Q: The target is a cupin type-2 domain-containing protein from Paracoccaceae.

Target sequence: MIRSLSIALSATLSLTLALAARSATAQDLMTRQELGVTETTAESASILSELRMMPGAYIRLHTHPGDEHIFVVKGGPLTNKDGKTITFEDGGYLMFPRGQVHGGLTASGADEIVLITVHVVDKGKPVYDFAE

Starting binder: MKKKFTEEDLKKLVEEFNEKNKDKPIEERYKAAMEFIEKLRKLLKENGIDYVEFIQKHPIQFR

Structure prediction before any mutation:
Amino acid sequence: MIRSLSIALSATLSLTLALAARSATAQDLMTRQELGVTETTAESASILSELRMMPGAYIRLHTHPGDEHIFVVKGGPLTNKDGKTITFEDGGYLMFPRGQVHGGLTASGADEIVLITVHVVDKGKPVYDFAE
Amino acid sequence: MKKKFTEEDLKKLVEEFNEKNKDKPIEERYKAAMEFIEKLRKLLKENGIDYVEFIQKHPIQFR
Repeated sequence: MIRSLSIALSATLSLTLALAARSATAQDLMTRQELGVTETTAESASILSELRMMPGAYIRLHTHPGDEHIFVVKGGPLTNKDGKTITFEDGGYLMFPRGQVHGGLTASGADEIVLITVHVVDKGKPVYDFAE
Repeated sequence: MKKKFTEEDLKKLVEEFNEKNKDKPIEERYKAAMEFIEKLRKLLKENGIDYVEFIQKHPIQFR
């Protein structure tokens, strides 16, 4: 009788800890800090940002109302829903033209990924237009 | 053809950029990187080279 009660209590504690850990990972694991904005034309702005993706961070499929330039400060693997992995290389550079759908990727490594992003986009529009 | 932009031209430009900018603060460095990118886009356009296709074939490494 006493042994059975002790086992039940231990199982309950383990479930509680698992739920707490799940709640912590449900928080946004990705942060974006705007570093500067420059008017590039009367109709467009250039937005310089730092994007940090902690392990498990997910960036949704999206487009921008202009070109996005990505400078990889600290790289790592990113995996899509089909299990296909790409790797951002330290110091790498990527560019996504206006309206090109991209993202749908999870930071799948052990360390954070750090990007500097530059969005050269139409003024007065949301920078992100989510496709999912 | 003598003035056509080549992969070796890109490599040299990137090496010169990285050397000049390696000690700059992050905001200043990447503002300079965008200036480099805009000049590169213009140069490639003047040579009839598609920018997106070119950088996919010739990855750039900023340090």

A: All structures and binding outcomes here are computed, not measured.

Q: The first round puts tyrosine in place of Gln61, a binder strand residue that grazes the target's Glu89, Asp90, Gly91 and Gly92. Would dropping it mean missing a better binder?

A: No, drop it; predicted binding falls sharply. The variant finds no reliable placement on the target, and the glutamine's faint contacts don't explain why.

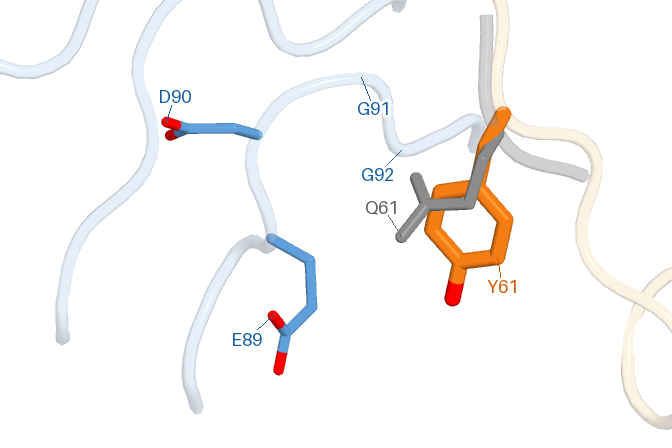
Tyrosine in place of Gln61, overlaid on the earlier pose near Glu89 through Gly92, with the old side chain gray, the new orange and target residues blue. Throughout, dashed lines are the polar contacts of just the one model drawn; some don't hold up in repeat predictions, and the text doesn't count them.

Q: Does lysine in place of Glu27, which rests against the target's Leu48 from the binder's second helix, make a stronger partner?

A: Yes, a stronger one is predicted. Lysine keeps the Leu48 contact, leans on the target's Leu35 and hydrogen-bonds to its backbone. Its long chain probably suits the leucines, while its amine can donate a hydrogen bond as glutamate cannot. This becomes the current lead.

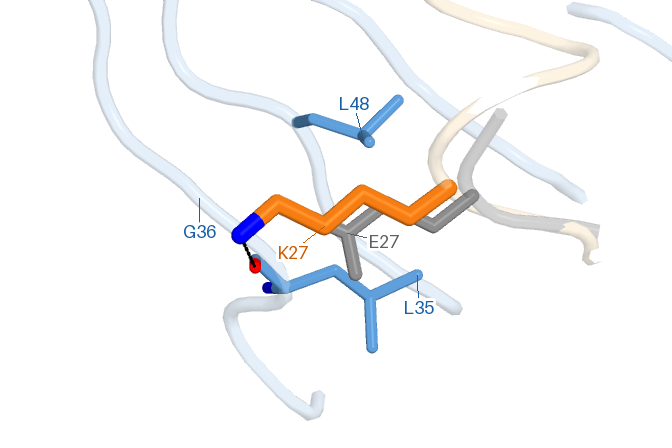
Lysine in place of Glu27, with the target's Leu35, Gly36 and Leu48.

Q: Ile37, on the same helix, sits against the target's Phe71 and Tyr93. With phenylalanine in its place, is binding stronger or weaker?

A: Much weaker, by prediction, with no dependable docking. An aromatic ring might seem a natural match for those two, but the space may only fit something more compact.

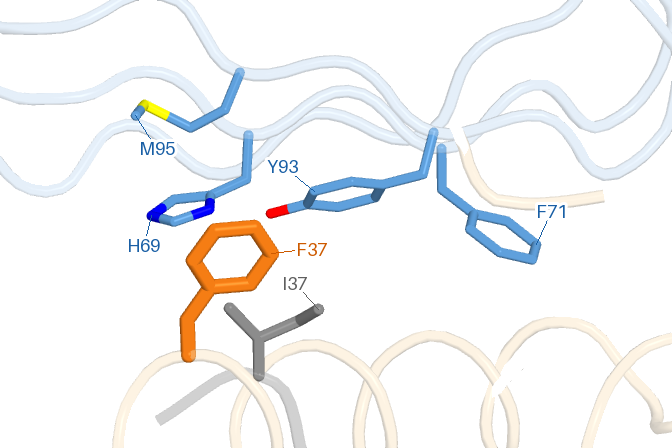
Phenylalanine in place of Ile37, with the target's His69, Phe71, Tyr93 and Met95.

Q: What would you anticipate from serine in place of Met34, which reaches from that helix to the target's His69, Phe71 and Val118?

A: A steep predicted decline, and no trustworthy arrangement of the pair. Short, polar serine presumably leaves bare a largely hydrophobic patch that methionine covers.

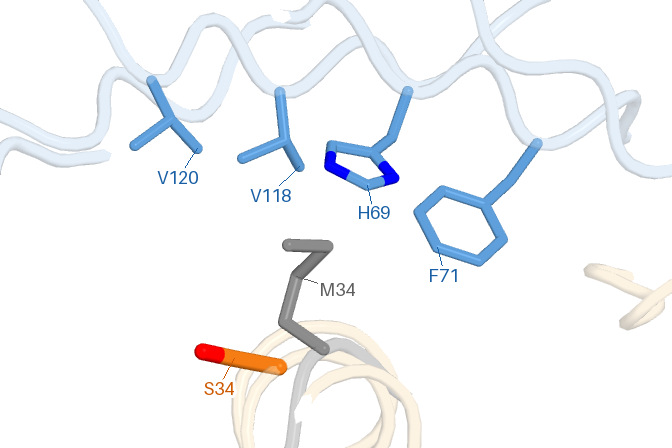
Serine in place of Met34, overlaid on the earlier pose beside the target's His69, Phe71, Val118 and Val120.

Q: I'm tempted to skip leucine in place of Gln61, the residue brushing the target's Glu89 through Gly92. Would I miss a better binder?

A: No, predicted binding is far poorer. Leucine brushes the same residues, while the binder's Lys27 loses its hydrogen bond to the target's Leu35. A greasy side chain may be ill suited to this acidic, glycine-rich stretch.

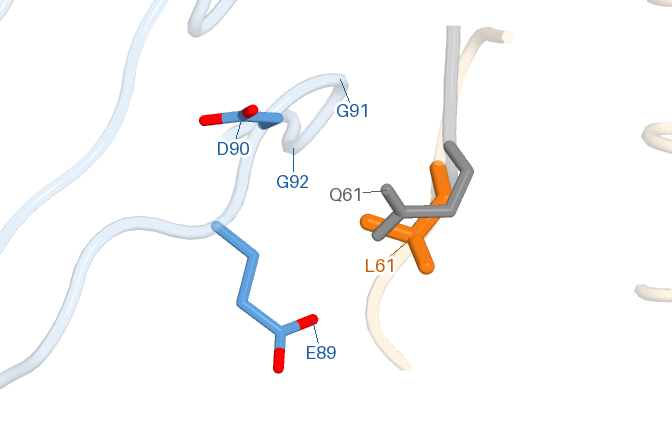
Leucine in place of Gln61, with the target's Glu89 through Gly92.

Q: Would methionine in place of Gln61, beside that same stretch, give the target a stronger partner than the current lead?

A: No, a much weaker one in the modelling, without a credible docked position. Methionine is about as long and flexible as glutamine, which suggests that the polar amide is what matters.

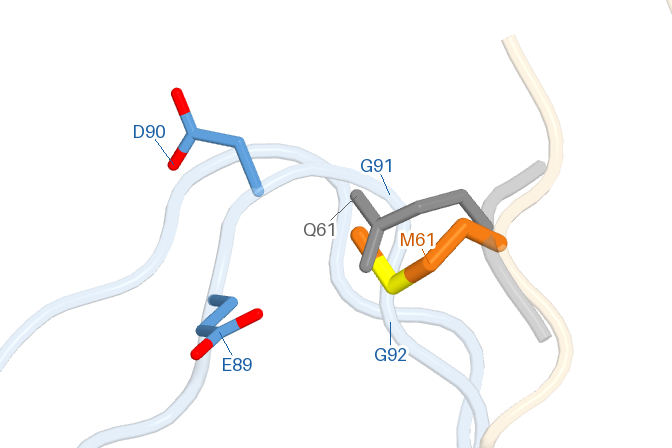
Methionine in place of Gln61, overlaid on the earlier pose near the target's Glu89 through Gly92.

Q: Tyr30, in the binder's second helix, lies against the target's Phe71 and Ile116. Stronger or weaker with valine in its place?

A: Stronger, the prediction says. Valine keeps both contacts, and the binder's Ile26 gains one with the target's Val73. A compact hydrophobic group may let the helix settle more snugly on the target's strands. The current lead now carries Lys27 and Val30.

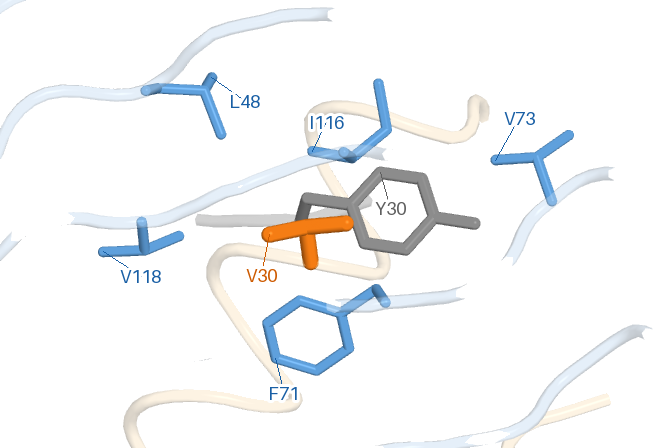
Valine in place of Tyr30, with the target's Leu48, Phe71, Val73, Ile116 and Val118.

Q: What do you expect from alanine in place of Met34, the residue covering the target's His69, Phe71 and Val118?

A: A large drop in predicted binding, with no convincing complex. Alanine is nonpolar and favors helices, yet fares like serine, so the shared problem is probably lost reach.

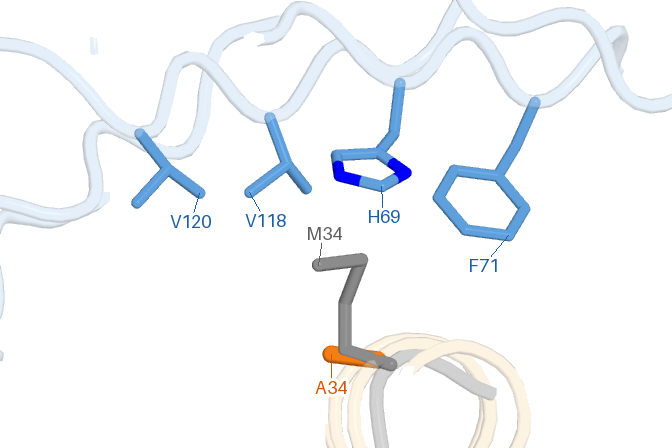
Alanine in place of Met34, overlaid on the earlier pose beside the target's His69, Phe71, Val118 and Val120.

Q: The next swap is histidine in place of Ile26, the second-helix residue touching the target's Val73. Would leaving it out cost me a better binder?

A: No, leave it out; modelled binding declines. Histidine still meets Val73, but a flat, polar ring is likely a poorer match for valine than isoleucine's branched hydrocarbon.

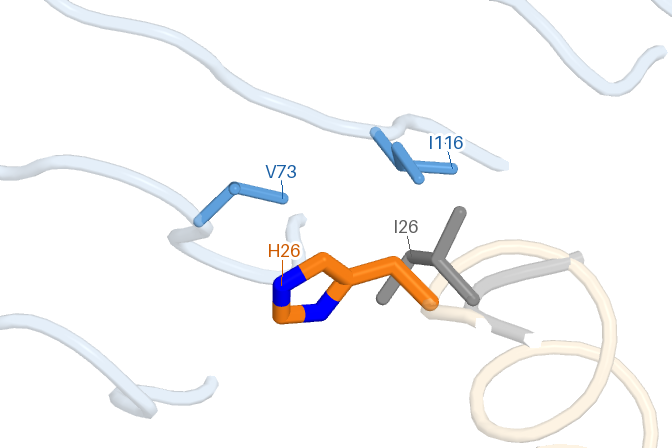
Histidine in place of Ile26, with the target's Val73 and Ile116.

Q: The binder's strand residue Phe62 nestles against the target's Phe71 and Tyr93 and makes a backbone-to-backbone hydrogen bond with Gly91. Does glutamate in its place make a stronger partner?

A: No, a far weaker one is predicted. The binder adopts a different pose, and glutamate has no lasting contact with the target. Trading a ring for a charge probably removes an anchor from this aromatic patch.

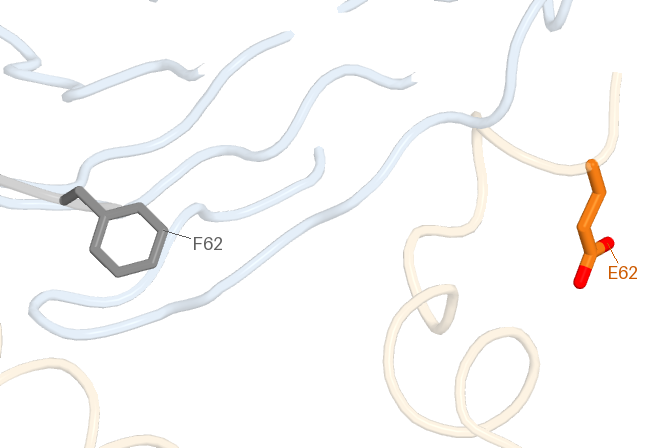
Glutamate in place of Phe62, with the old binder overlaid on the new pose and no target residue near enough to draw.

Q: Val52, in the binder's third helix, only skims the target's Met95 and Pro97. With leucine in its place, stronger or weaker?

A: Neither; predicted binding is about equal. Leucine makes firmer contact with Pro97, but the binder's Ile37 loses touch with the target's Phe71, and the two changes may cancel. The current lead keeps valine.

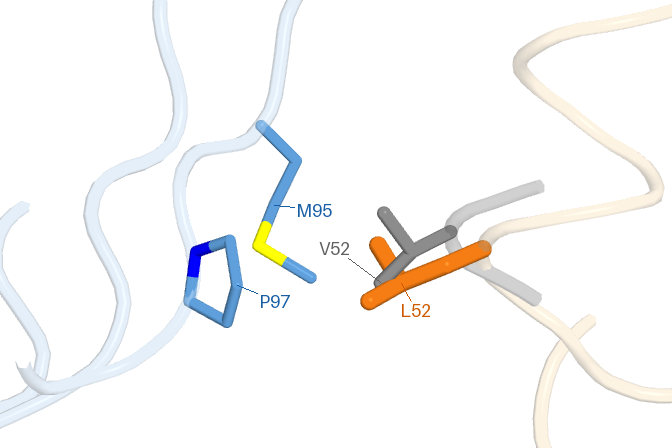
Leucine in place of Val52, with the target's Met95 and Pro97.

Q: In the current lead, Gln61 hydrogen-bonds to the backbone of the target's Gly92. What would you anticipate from proline in its place?

A: A severe decline in computed binding, with the placement left uncertain. Proline lacks the side-chain amide, as do the other replacements here, and its constrained backbone may also distort the strand.

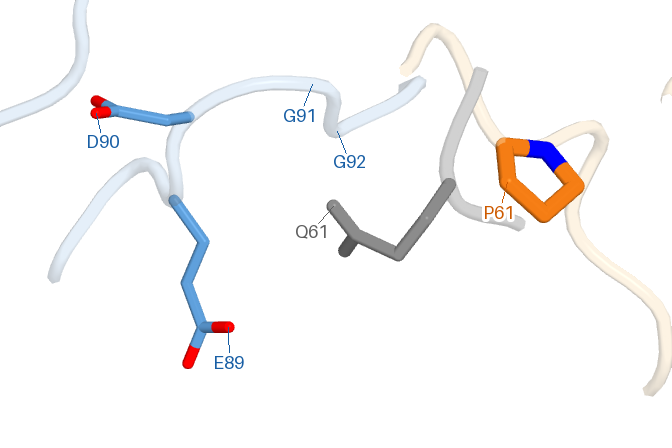
Proline in place of Gln61, with the target's Glu89 through Gly92.

Q: Ile55, in the binder's third helix, leans on the target's Tyr93. If I drop asparagine in place of Ile55 from the panel, do I miss a better binder?

A: No, binding is predicted to weaken. Asparagine still touches Tyr93, but its polar amide probably covers the ring less well than isoleucine does.

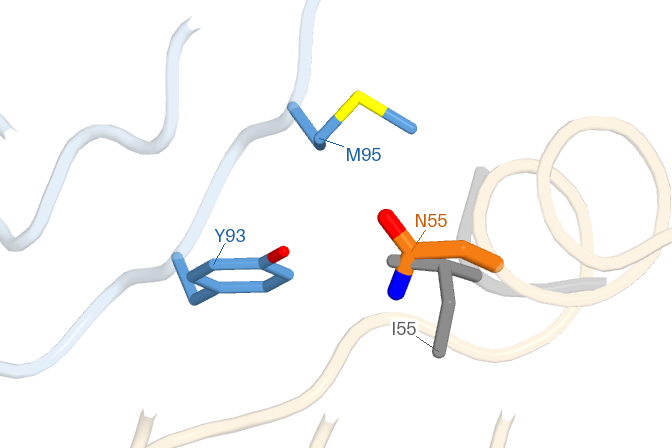
Asparagine in place of Ile55, with the target's Tyr93 and Met95.

Q: Could you check whether tryptophan in place of Phe62, the ring against the target's Phe71 and Tyr93, makes a stronger partner?

A: A much weaker one, as modelled. Tryptophan keeps the Phe71 contact and the backbone bond to Gly91, but loses Tyr93. The binder's Ile60 also loses its backbone bond to Tyr93, and its Gln61 the bond to Gly92. The larger ring seems to pry the binder's strand away from the target's.

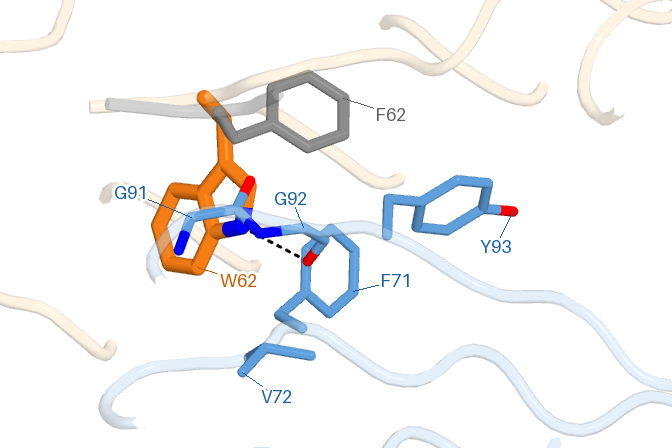
Tryptophan in place of Phe62, with the target's Phe71, Val72, Gly91, Gly92 and Tyr93.

Q: Stronger or weaker with leucine in place of Val30, which contacts the target's Phe71 and Ile116?

A: Far weaker in the prediction, and no reliable binding mode emerges. Size alone can't explain it, since the bigger tyrosine docks here. Leucine branches farther from the backbone than valine does, and that shape may fit badly.

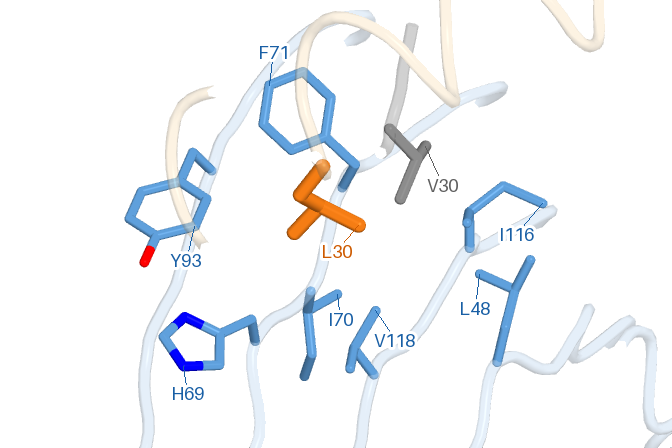
Leucine in place of Val30, with target residues including Leu48, Phe71, Ile116 and Val118.

Q: What do you expect from methionine in place of Ile55, the binder's contact on the target's Tyr93?

A: A predicted decline. Methionine keeps that contact, and the binder's Val52 gains one with the target's Pro97, so the contacts don't account for it. Taken with asparagine, it suggests that Tyr93 prefers isoleucine's firm, branched hydrocarbon.

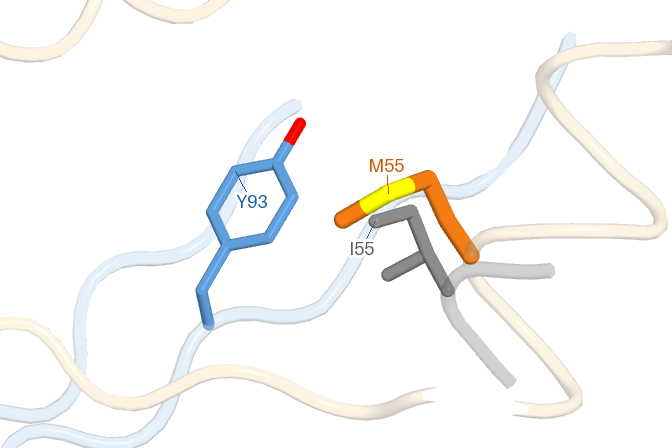
Methionine in place of Ile55, with the target's Tyr93.

Q: Consider serine in place of Val30, which sits on the target's Phe71 and Ile116. Would discarding it mean missing a better binder?

A: No, expected binding drops steeply. Serine loses Phe71 and only grazes the target's Leu48 and Ile116, although the binder's Ile26 now reaches Ile116. It is probably too small and polar to fill this hydrophobic spot.

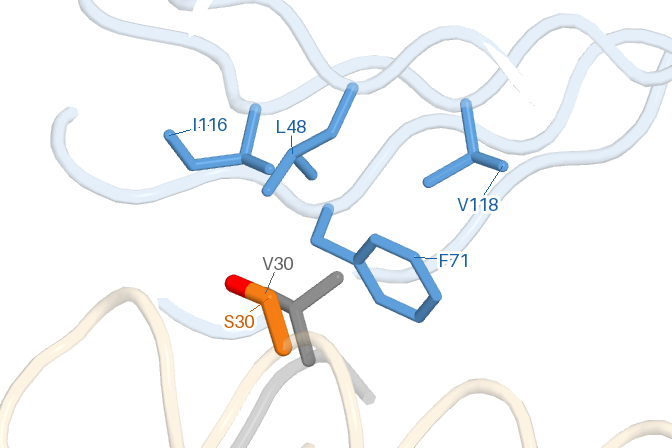
Serine in place of Val30, with the target's Leu48, Phe71, Ile116 and Val118.

Q: Does phenylalanine in place of Ile26, which rests on the target's Val73, make a stronger partner than the current lead?

A: No, a far weaker one is predicted. The ring meets the target's Ile116 instead of Val73, and the binder's Val52 gains contact with Pro97. As with histidine, a flat ring seems to suit this site less than a branched aliphatic group.

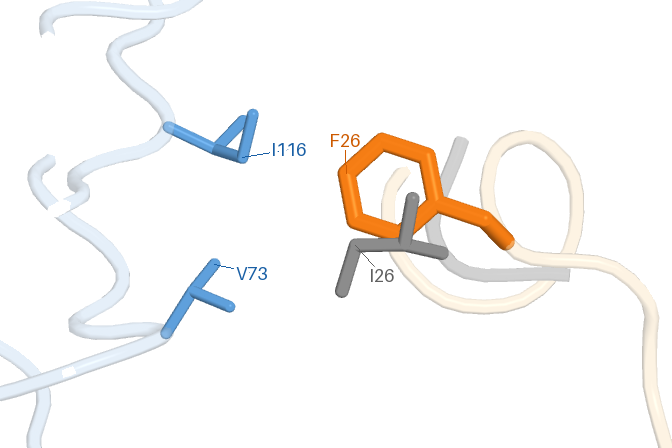
Phenylalanine in place of Ile26, with the target's Val73 and Ile116.

Q: Which design comes out best overall?

A: The one with lysine in place of Glu27 and valine in place of Tyr30. It is predicted to bind far better than the starting binder, with a confidently modelled interface.

Final binder: MKKKFTEEDLKKLVEEFNEKNKDKPIKERVKAAMEFIEKLRKLLKENGIDYVEFIQKHPIQFR

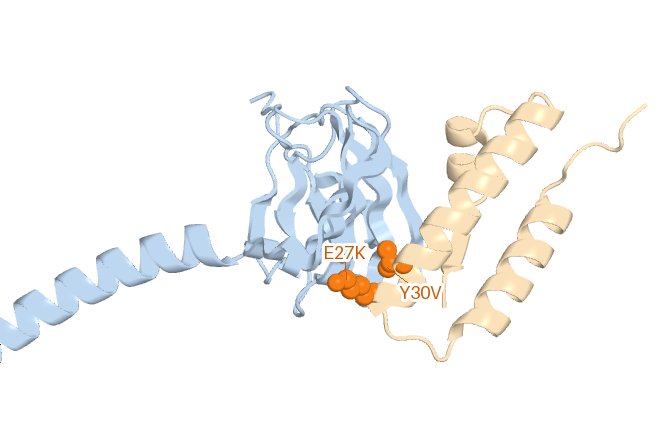
The whole final complex, with the target pale blue, the binder pale orange and the side chains that differ from the start as orange spheres.

Q: What does this target want from a binder?

A: The predictions favor closely fitted hydrophobic side chains over the target's strands, centered on Phe71 and Tyr93. On the binder's second helix, that means branched Ile26 on Val73, compact Val30 on Phe71 and Ile116, long Met34 across His69, Phe71 and Val118, and Ile37 against Phe71 and Tyr93. Lysine is favored over glutamate at 27, though its contacts are not among the steady ones in the final model. On the third helix, isoleucine is preferred at 55, while 52 accepts valine or leucine.

The binder's strand pairs with the target's through backbone hydrogen bonds from Ile60 and Phe62, and the predictions favor glutamine at 61 and phenylalanine at 62. The binder's Ala33 against Phe71, its Arg41 salt bridge to Asp67 and its Tyr51 hydrogen bond to Tyr93 also belong to the interface, though no swap tests them.

The predictions disfavor rings at 26 and 37, leucine or serine at 30, short side chains at 34, and asparagine or methionine at 55. They also warn against hydrophobic residues or proline at 61, and a negative charge or larger ring at 62.